The target was the archaeal large ribosomal subunit protein eL18.

Target sequence: MTRRNDKSNPRLAELIRLLKQTSRENEVEIWSDIASRLEKSRKNYAEVNVSKINRYAQEGETLIVPGKVLGSGVVEAGVTVAALSFSDAAVSKITEAKGQCISIEQLLSQNPKGSRTRILR

Starting minibinder sequence: DNKTQIKIIERLIKVFEFIDDLKEMKFFIKEFLNNAKQSKDPEIKEAYYKMVGEMYQVFEKKKKEQQ

Backbone model:
């Protein structure tokens, strides 16, 4: 029985399961940390503006936002950001700065060891 | 190691099966198709192409059910 009409909820549940499985099998703590944050109520999900991304960006590092990336402010660093979702403004600004917007699913497949990643919330 | 990455690629198909929004499904297909095209390792490249093929079959099935 489904308890929610939120179309992303079943996707999210399966993503959480996969993150925990990957964390256990490969001894990579960042995936279980992300899973724990995503298990919480949606009102506690991160909402991070591009200005904060710009402030914390480090060369060669991927930032993981367990939530949504918003477009307020300026970003000049070419950074890769993984998140559940991005506003259109955020995608435009990050892309203009020569950065990348990817899903958490894509990050997991590309970088299962979690190398050079950091959670930003 | 390729085995770890291939397992994750195969498991992500289950995440995709739970997506109901056709636009979101197209976004994921595009994302992973780009991964296949950009992968230099033939084994990983093949895994991504296989995944995309399976995702496209799921997409077409759901598209038909919603039509």
């Amino acid at each position: 029985m489904t308890r929610r009409n939120d179309k992303s909820n079943p996707r999210l549940a399966e993503l959480i399961r996969l993150l925990k499985q990957t964390s256990r099998e490969n001894e990579v703590e960042i995936w279980s940390d992300i899973a724990s944050r995503l298990e919480k109520s949606r009102k506690n999900y991160a909402e991070v503006n591009v200005s904060k991304i710009n402030r914390y960006a480090q060369e060669g590092e991927t930032l993981i936002v367990p939530g949504k990336v918003l477009g307020s402010g300026v970003v000049e660093a070419g950074v890769t950001v993984a998140a559940l979702s991005f506003s259109d403004a955020a995608v435009s600004k990050i892309t203009e700065a020569k950065g990348q917007c990817i899903s958490i699913e894509q990050l997991l497949s590309q970088n299962p060891k979690g190398s050079r990643t950091r959670i930003l919330r | 190691d390729n085995k770890t990455q291939i397992k994750i690629i195969e498991r992500l198909i289950k995440v995709f099966e739970f997506i109901d929004d056709l636009k979101e499904m197209k976004f994921f297909i595009k994302e992973f198709l780009n991964n296949a095209k950009q992968s230099k390792d033939p084994e990983i490249k093949e895994a991504y192409y296989k995944m995309v093929g399976e995702m496209y079959q799921v997409f077409e099935k759901k598209k038909k059910e919603q039509q």

All structures and outcomes below were computed, and none was tested in the laboratory.

## Mutant 1

Arg11His/Ile19Val/Glu24Thr underperformed the starting design in silico. Binder Arg11, in helix 1, had formed a salt bridge with target Glu25; the shorter histidine hydrogen-bonded to target Glu14 instead. The target's own Arg11 still touched binder loop position 19 but lost its salt bridge to binder Glu24. Losing both charge pairs probably outweighed a new one between binder Lys7 and target Glu25.

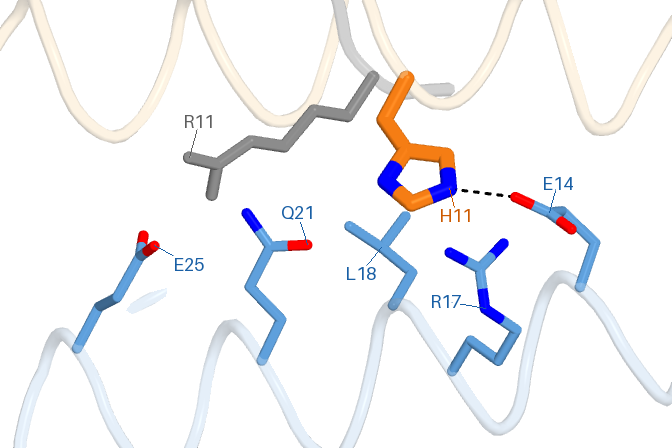
Arg11His is shown with the old side chain gray, the new one orange, and target Glu14, Leu18, Gln21 and Glu25 blue. Each close-up shows one of several predicted models, with close polar atoms joined by dashes; the text goes by what most predictions agree on, which may be fewer bonds.

## Mutant 2

With Ile8Leu/Leu12Phe/Phe28Val, computed binding went down sharply, and no reliable complex was predicted. Binder Ile8 had nestled among target Thr22, Leu108, Ser109 and Pro112, while binder Leu12 and Phe28 both lay against target Glu105. All three positions stayed hydrophobic, which suggested a problem of shape, though no single swap could be blamed.

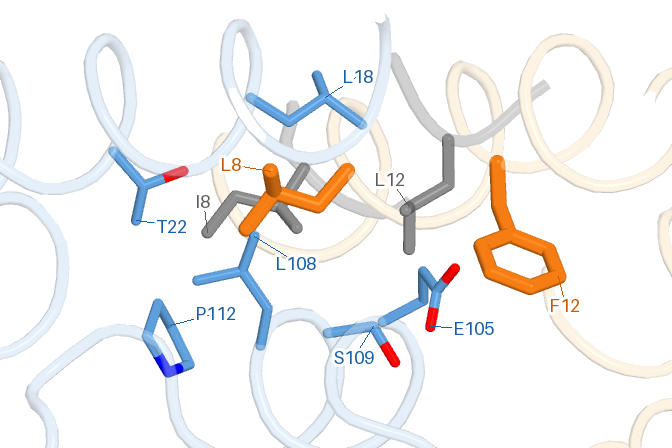
Ile8Leu and Leu12Phe are shown near target Leu18, Thr22, Glu105 and Leu108.

## Mutant 3

Thr4Ile/Phe28Glu/Phe32Ser outperformed the starting design in silico. On helix 2, aromatic packing gave way to polar contacts: Glu28 formed a salt bridge with target Arg11 and hydrogen bonds with target Ser103 and Gln106, despite the like charge of target Glu105 nearby. Binder Ser32 also bonded to that glutamine. In helix 1, position 4 left target Pro112 and only grazed target Asn26. The swaps could not be credited separately, and all three were carried forward as the best design so far.

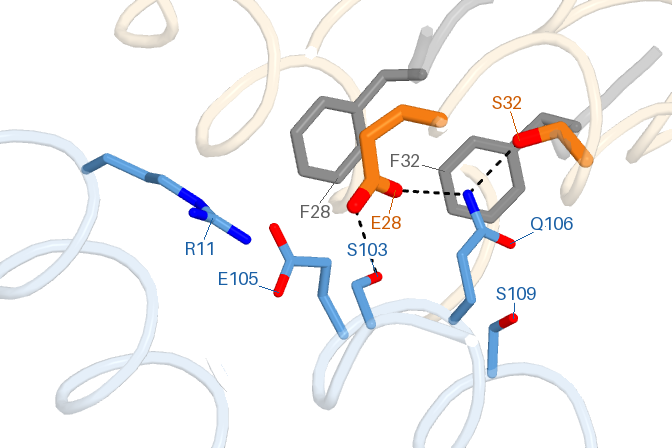
Phe28Glu and Phe32Ser are shown with target Arg11, Ser103, Glu105 and Gln106.

## Mutant 4

Glu31Ile left computed binding about level and was not kept. Both side chains rested against target Ile102 and Gln106, so this helix 2 position apparently did not need its charge.

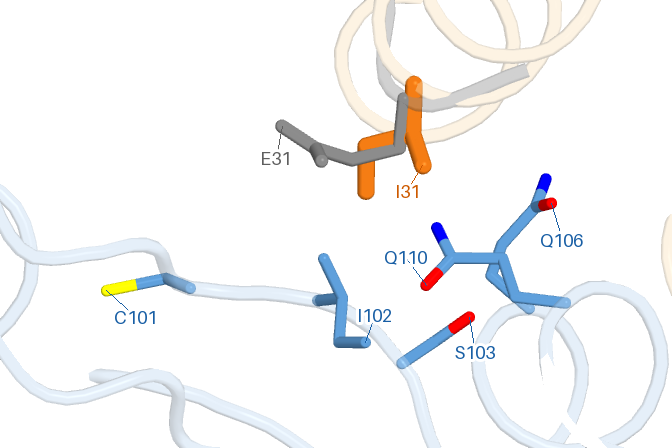
Glu31Ile is shown beside target Ile102, Ser103 and Gln106.

## Mutant 5

Glu31Pro was far inferior by the score, and the binder could not be placed with confidence. Since isoleucine had been tolerated, the likely cause was the backbone: proline lacks the amide hydrogen that a helix needs and may have distorted helix 2.

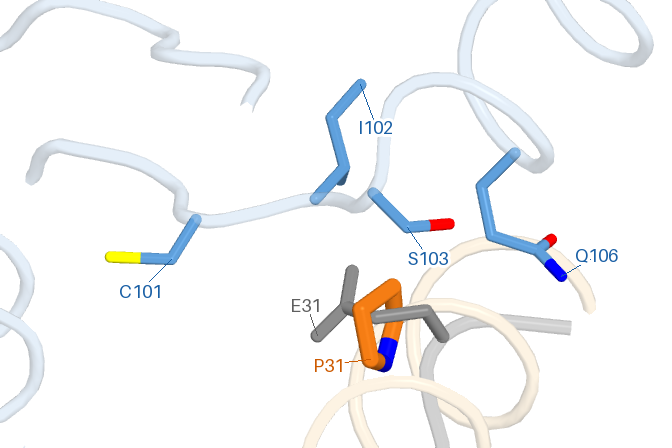
Glu31Pro is shown beside target Cys101, Ile102, Ser103 and Gln106.

## Mutant 6

Phe18Leu/Asn35Asp/Met55Gln was expected to hurt binding severely and gave no dependable binding mode. Binder Phe18 had covered target Pro10, Arg11 and Glu14, and binder Asn35 had hydrogen-bonded to target Gln106 and Gln110. Leucine offers less surface, and an aspartate side chain cannot donate hydrogen bonds. Either loss seemed a likelier cause than the swap at Met55, which hardly reached the target.

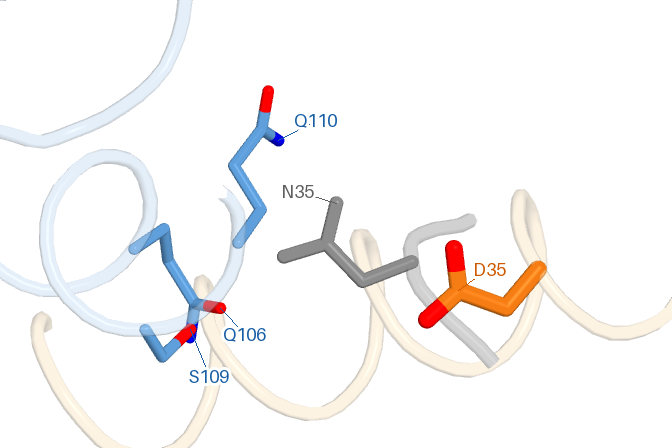
Asn35Asp is overlaid on the earlier design's pose, near target Gln106, Ser109 and Gln110.

## Mutant 7

Ile4Ala/Phe18Trp/Glu28Asp lowered computed binding. Binder Asp28, a methylene shorter than glutamate, lost the salt bridge and hydrogen bonds yet stayed near the negative charge of target Glu105. Binder Trp18 held target Pro10 and Arg11 but lost Glu14, while position 4 remained marginal. Either of the first two changes could have explained the decline.

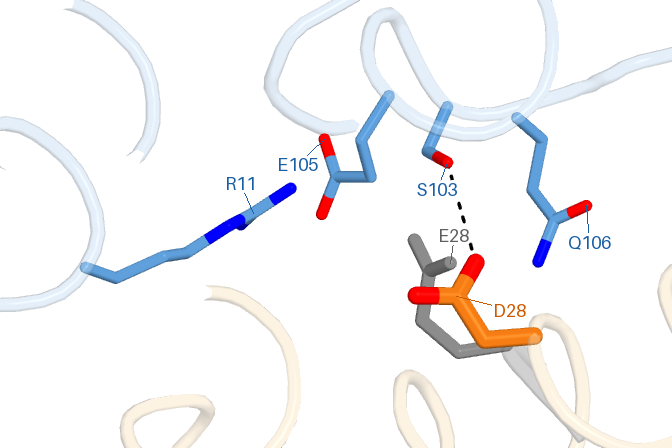
Glu28Asp is shown with target Arg11, Ser103, Glu105 and Gln106.

## Mutant 8

Phe27Tyr/Asn35Phe/Met55Arg greatly underperformed in silico, leaving the complex uncertain. Phenylalanine could not reproduce the hydrogen bonds of binder Asn35, and tyrosine added a hydroxyl where binder Phe27 had met target Phe86, Cys101 and Ile102. The new charge on helix 3 may also have contributed.

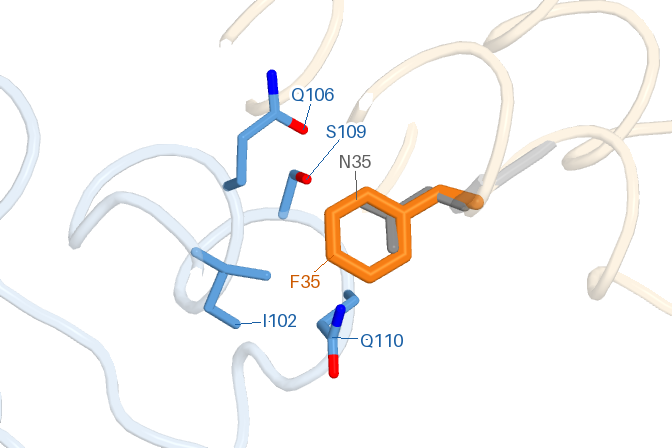
Asn35Phe is overlaid on the earlier design's pose, near target Ile102, Gln106 and Gln110.

## Mutant 9

Phe18His was inferior by the score. At the end of helix 1, histidine still touched target Pro10 and Arg11 but, like tryptophan, lost target Glu14. The salt bridge from binder Glu28 also disappeared. A phenyl ring seemed to fit this patch best, perhaps by lying across the proline and the hydrocarbon stems of the charged residues.

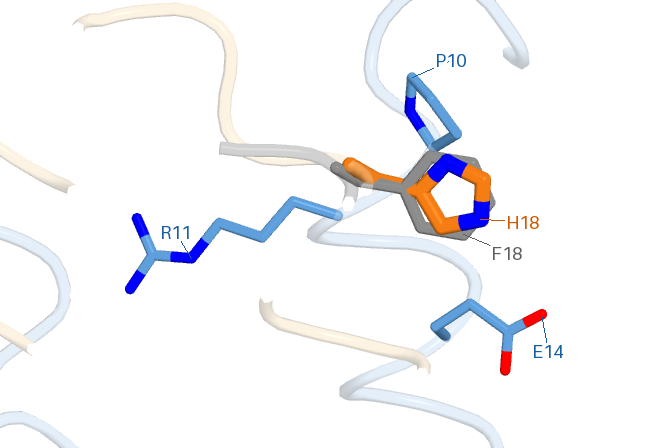
Phe18His is shown against target Pro10, Arg11 and Glu14.

## Mutant 10

Gln38Met made no appreciable difference to computed binding and was not adopted. The helix 2 glutamine had only brushed target Gln100, and methionine found no lasting partner, as might be expected at the rim of an interface.

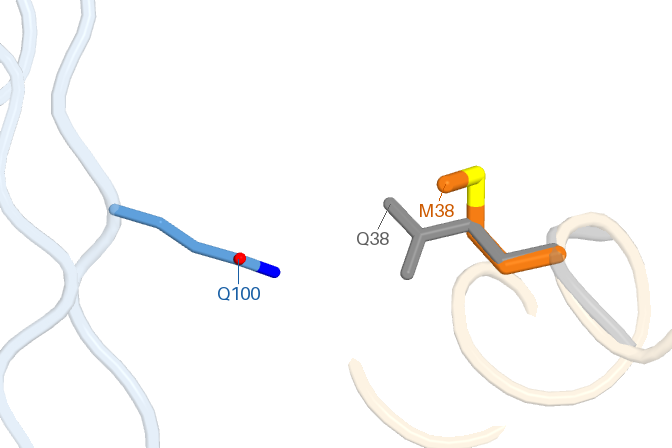
Gln38Met is shown near target Gln100.

## Mutant 11

With Gln5Ile, computed binding went down. The helix 1 glutamine had hydrogen-bonded to the backbone of target Ser109, whereas isoleucine leaned on target Pro112. Binder Tyr48 also lost its bond to the backbone of target Gln110. The new nonpolar contact apparently did not repay these losses.

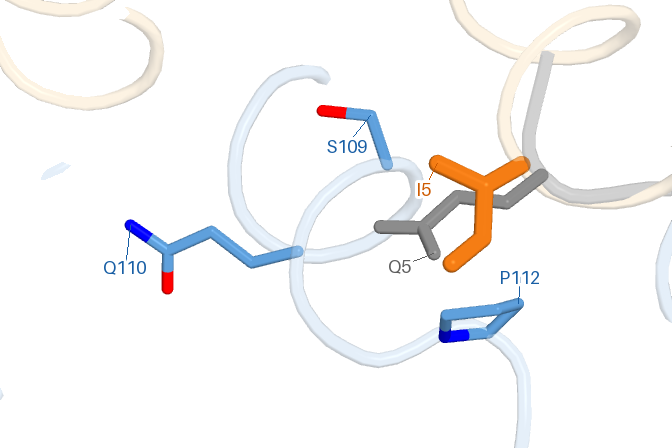
Gln5Ile is shown with target Ser109, Gln110 and Pro112.

## Mutant 12

Arg11Ile was expected to hurt binding greatly, and no trustworthy pose emerged. The binder's arginine had stretched along target Leu18 and Gln21 to pair with target Glu25. Short, branched isoleucine offered neither the reach nor the charge, which probably explained the drop.

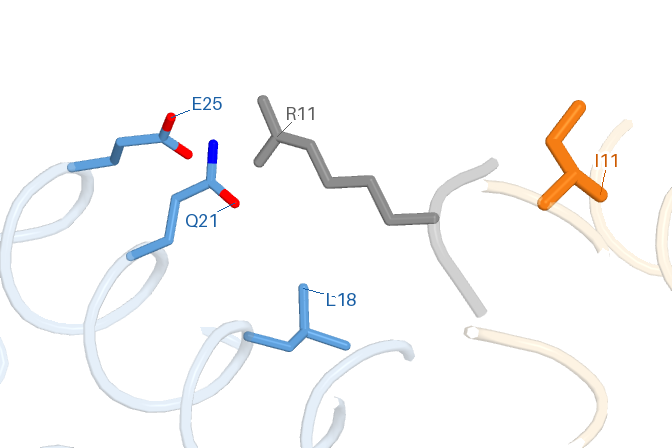
Arg11Ile is overlaid on the earlier design's pose, near target Leu18, Gln21 and Glu25.

## Mutant 13

Ile9Tyr/Glu28Thr/Tyr48Ser was far inferior by the score, with no well-defined placement. From helix 3, Tyr48 had hydrogen-bonded to target Ser109 and Gln110 across a gap that serine was unlikely to span. The mutant also removed the Glu28 carboxylate and enlarged position 9, so the cause remained ambiguous.

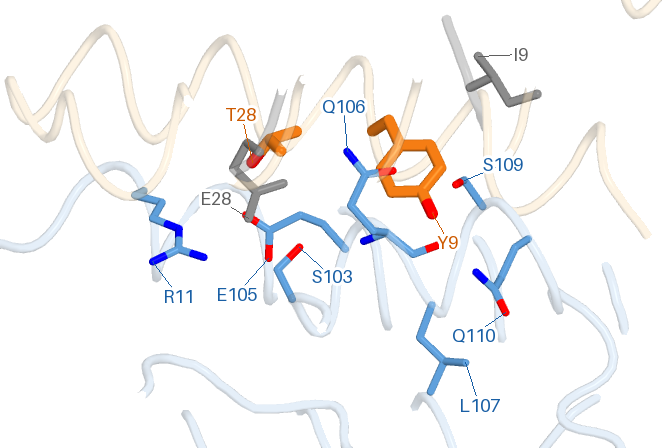
Glu28Thr and Ile9Tyr are overlaid on the earlier design's pose, near target Arg11, Glu105, Gln106 and Ser109.

## Mutant 14

Leu12Tyr sent computed binding steeply down, and the binder no longer docked convincingly. The helix 1 leucine had fitted against target Glu105 and Ser109. An aromatic ring was probably too bulky there, in keeping with the phenylalanine in mutant 2.

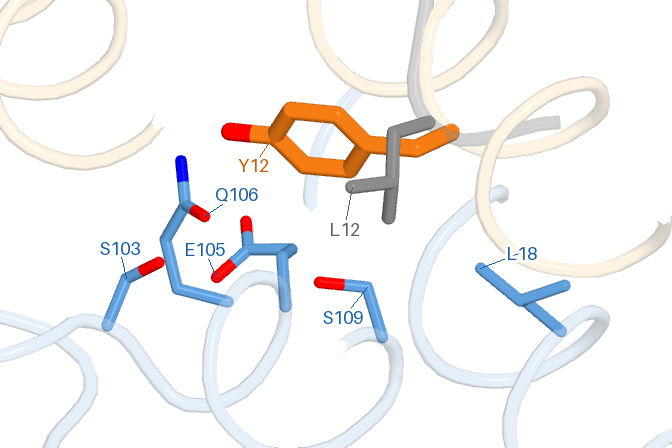
Leu12Tyr is shown among target Leu18, Glu105, Gln106 and Ser109.

## Mutant 15

Ile8Trp/Phe27Leu/Asn34Gly underperformed badly in silico and yielded no reliable complex. Tryptophan may have overfilled the site between target Thr22, Leu108, Ser109 and Pro112. However, binder position 27 also lost its ring, and glycine could have loosened helix 2 even though Asn34 had no stable contact with the target.

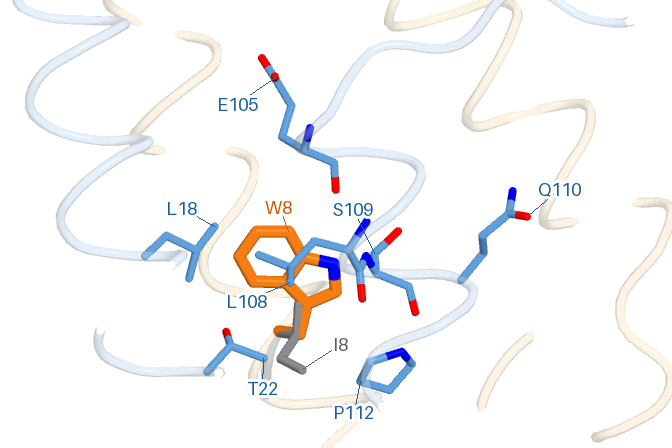
Ile8Trp is overlaid on the earlier design's pose, among target Thr22, Leu108, Ser109 and Pro112.

## Mutant 16

Glu28Thr alone was expected to hurt binding. Threonine gave up the contacts with target Arg11, Ser103 and Glu105 and merely skimmed Gln106, suggesting that it was too short. The loss was smaller than in mutant 13, implicating at least one of the other swaps there.

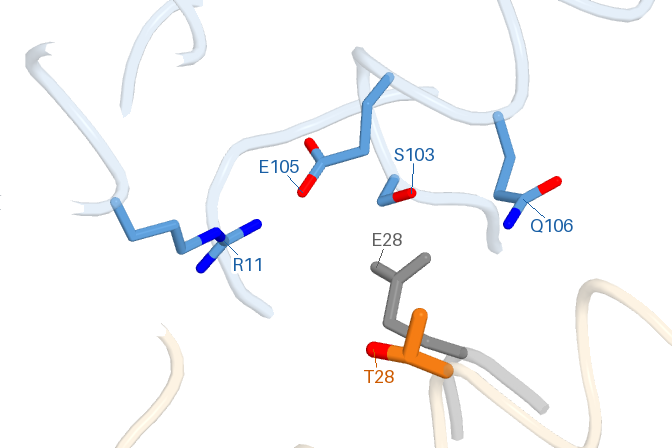
Glu28Thr is shown with target Arg11, Ser103, Glu105 and Gln106.

## Mutant 17

Glu28Phe was superior by the score and became the best design so far. Restoring the starting residue sacrificed a salt bridge but removed a negative charge beside target Glu105. The ring lay against target Glu105 and Gln106, and the residue made a backbone hydrogen bond with the latter. Binder Arg11 meanwhile switched its salt bridge from target Glu25 to Glu14. Phenylalanine plausibly supplied the reach of glutamate without the repulsion.

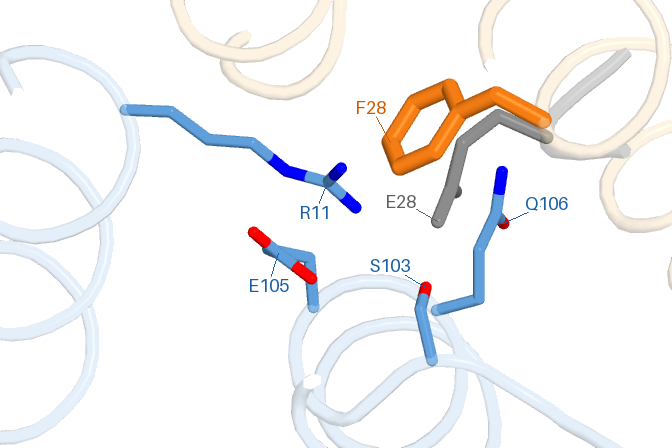
Glu28Phe is shown with target Arg11, Ser103, Glu105 and Gln106.

## Mutant 18

With Leu12Ile/Val15Leu/Asn35Asp, computed binding went far down. Binder Ile12 kept target Glu105 but lost Ser109, binder Leu15 retained valine's partners, and binder Asp35 hydrogen-bonded to target Gln110 instead of Gln106. Elsewhere helix 1 lost contacts while helix 2 gained some, so the contacts did not fully explain so large a fall.

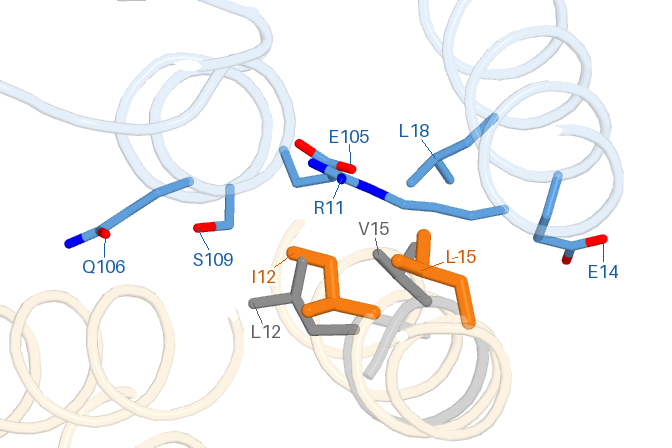
Val15Leu and Leu12Ile are shown with target Arg11, Glu14, Glu105 and Ser109.

## The final design and the target's preferences

The best design overall was mutant 17: DNKIQIKIIERLIKVFEFIDDLKEMKFFIKESLNNAKQSKDPEIKEAYYKMVGEMYQVFEKKKKEQQ

It differed from the start only by Thr4Ile/Phe32Ser, yet far outperformed it in silico. The hydrogen bond from Ser32 to target Gln106 offered a plausible reason, but neither swap was tested alone.

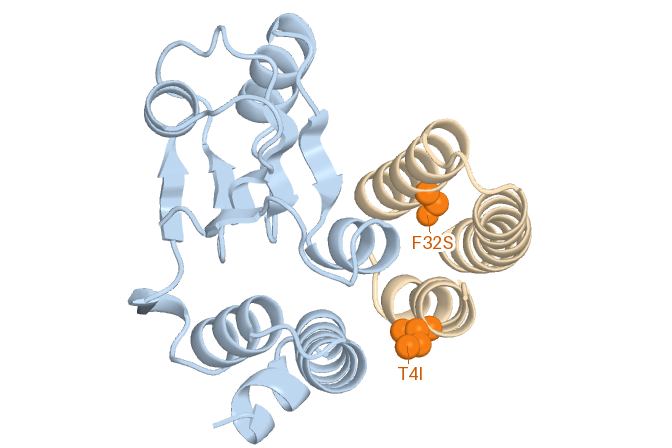
The final complex is shown with the target pale blue, the binder pale orange, and side chains that differ from the start as orange spheres.

On binder helix 1, the predictions favored compact aliphatic residues at positions 8, 12 and 15, and phenylalanine at 18 over target Pro10, Arg11 and Glu14. Alongside them, they preferred glutamine at 5 to bond with the target backbone and a long, positive arginine at 11 near the target's glutamates.

On helices 2 and 3, they favored phenylalanine at 28 against target Glu105, with binder Ser32, Asn35 and Tyr48 supplying hydrogen bonds around target Gln106, Ser109 and Gln110. Support for those three, and for positions 8 and 15, came only from contacts and combined swaps. Binder positions 31 and 38 tolerated a hydrophobic replacement. The predictions disfavored aromatic bulk at 12 and probably 8, short side chains at 11 and 28, proline within helix 2, and every combination that replaced Asn35.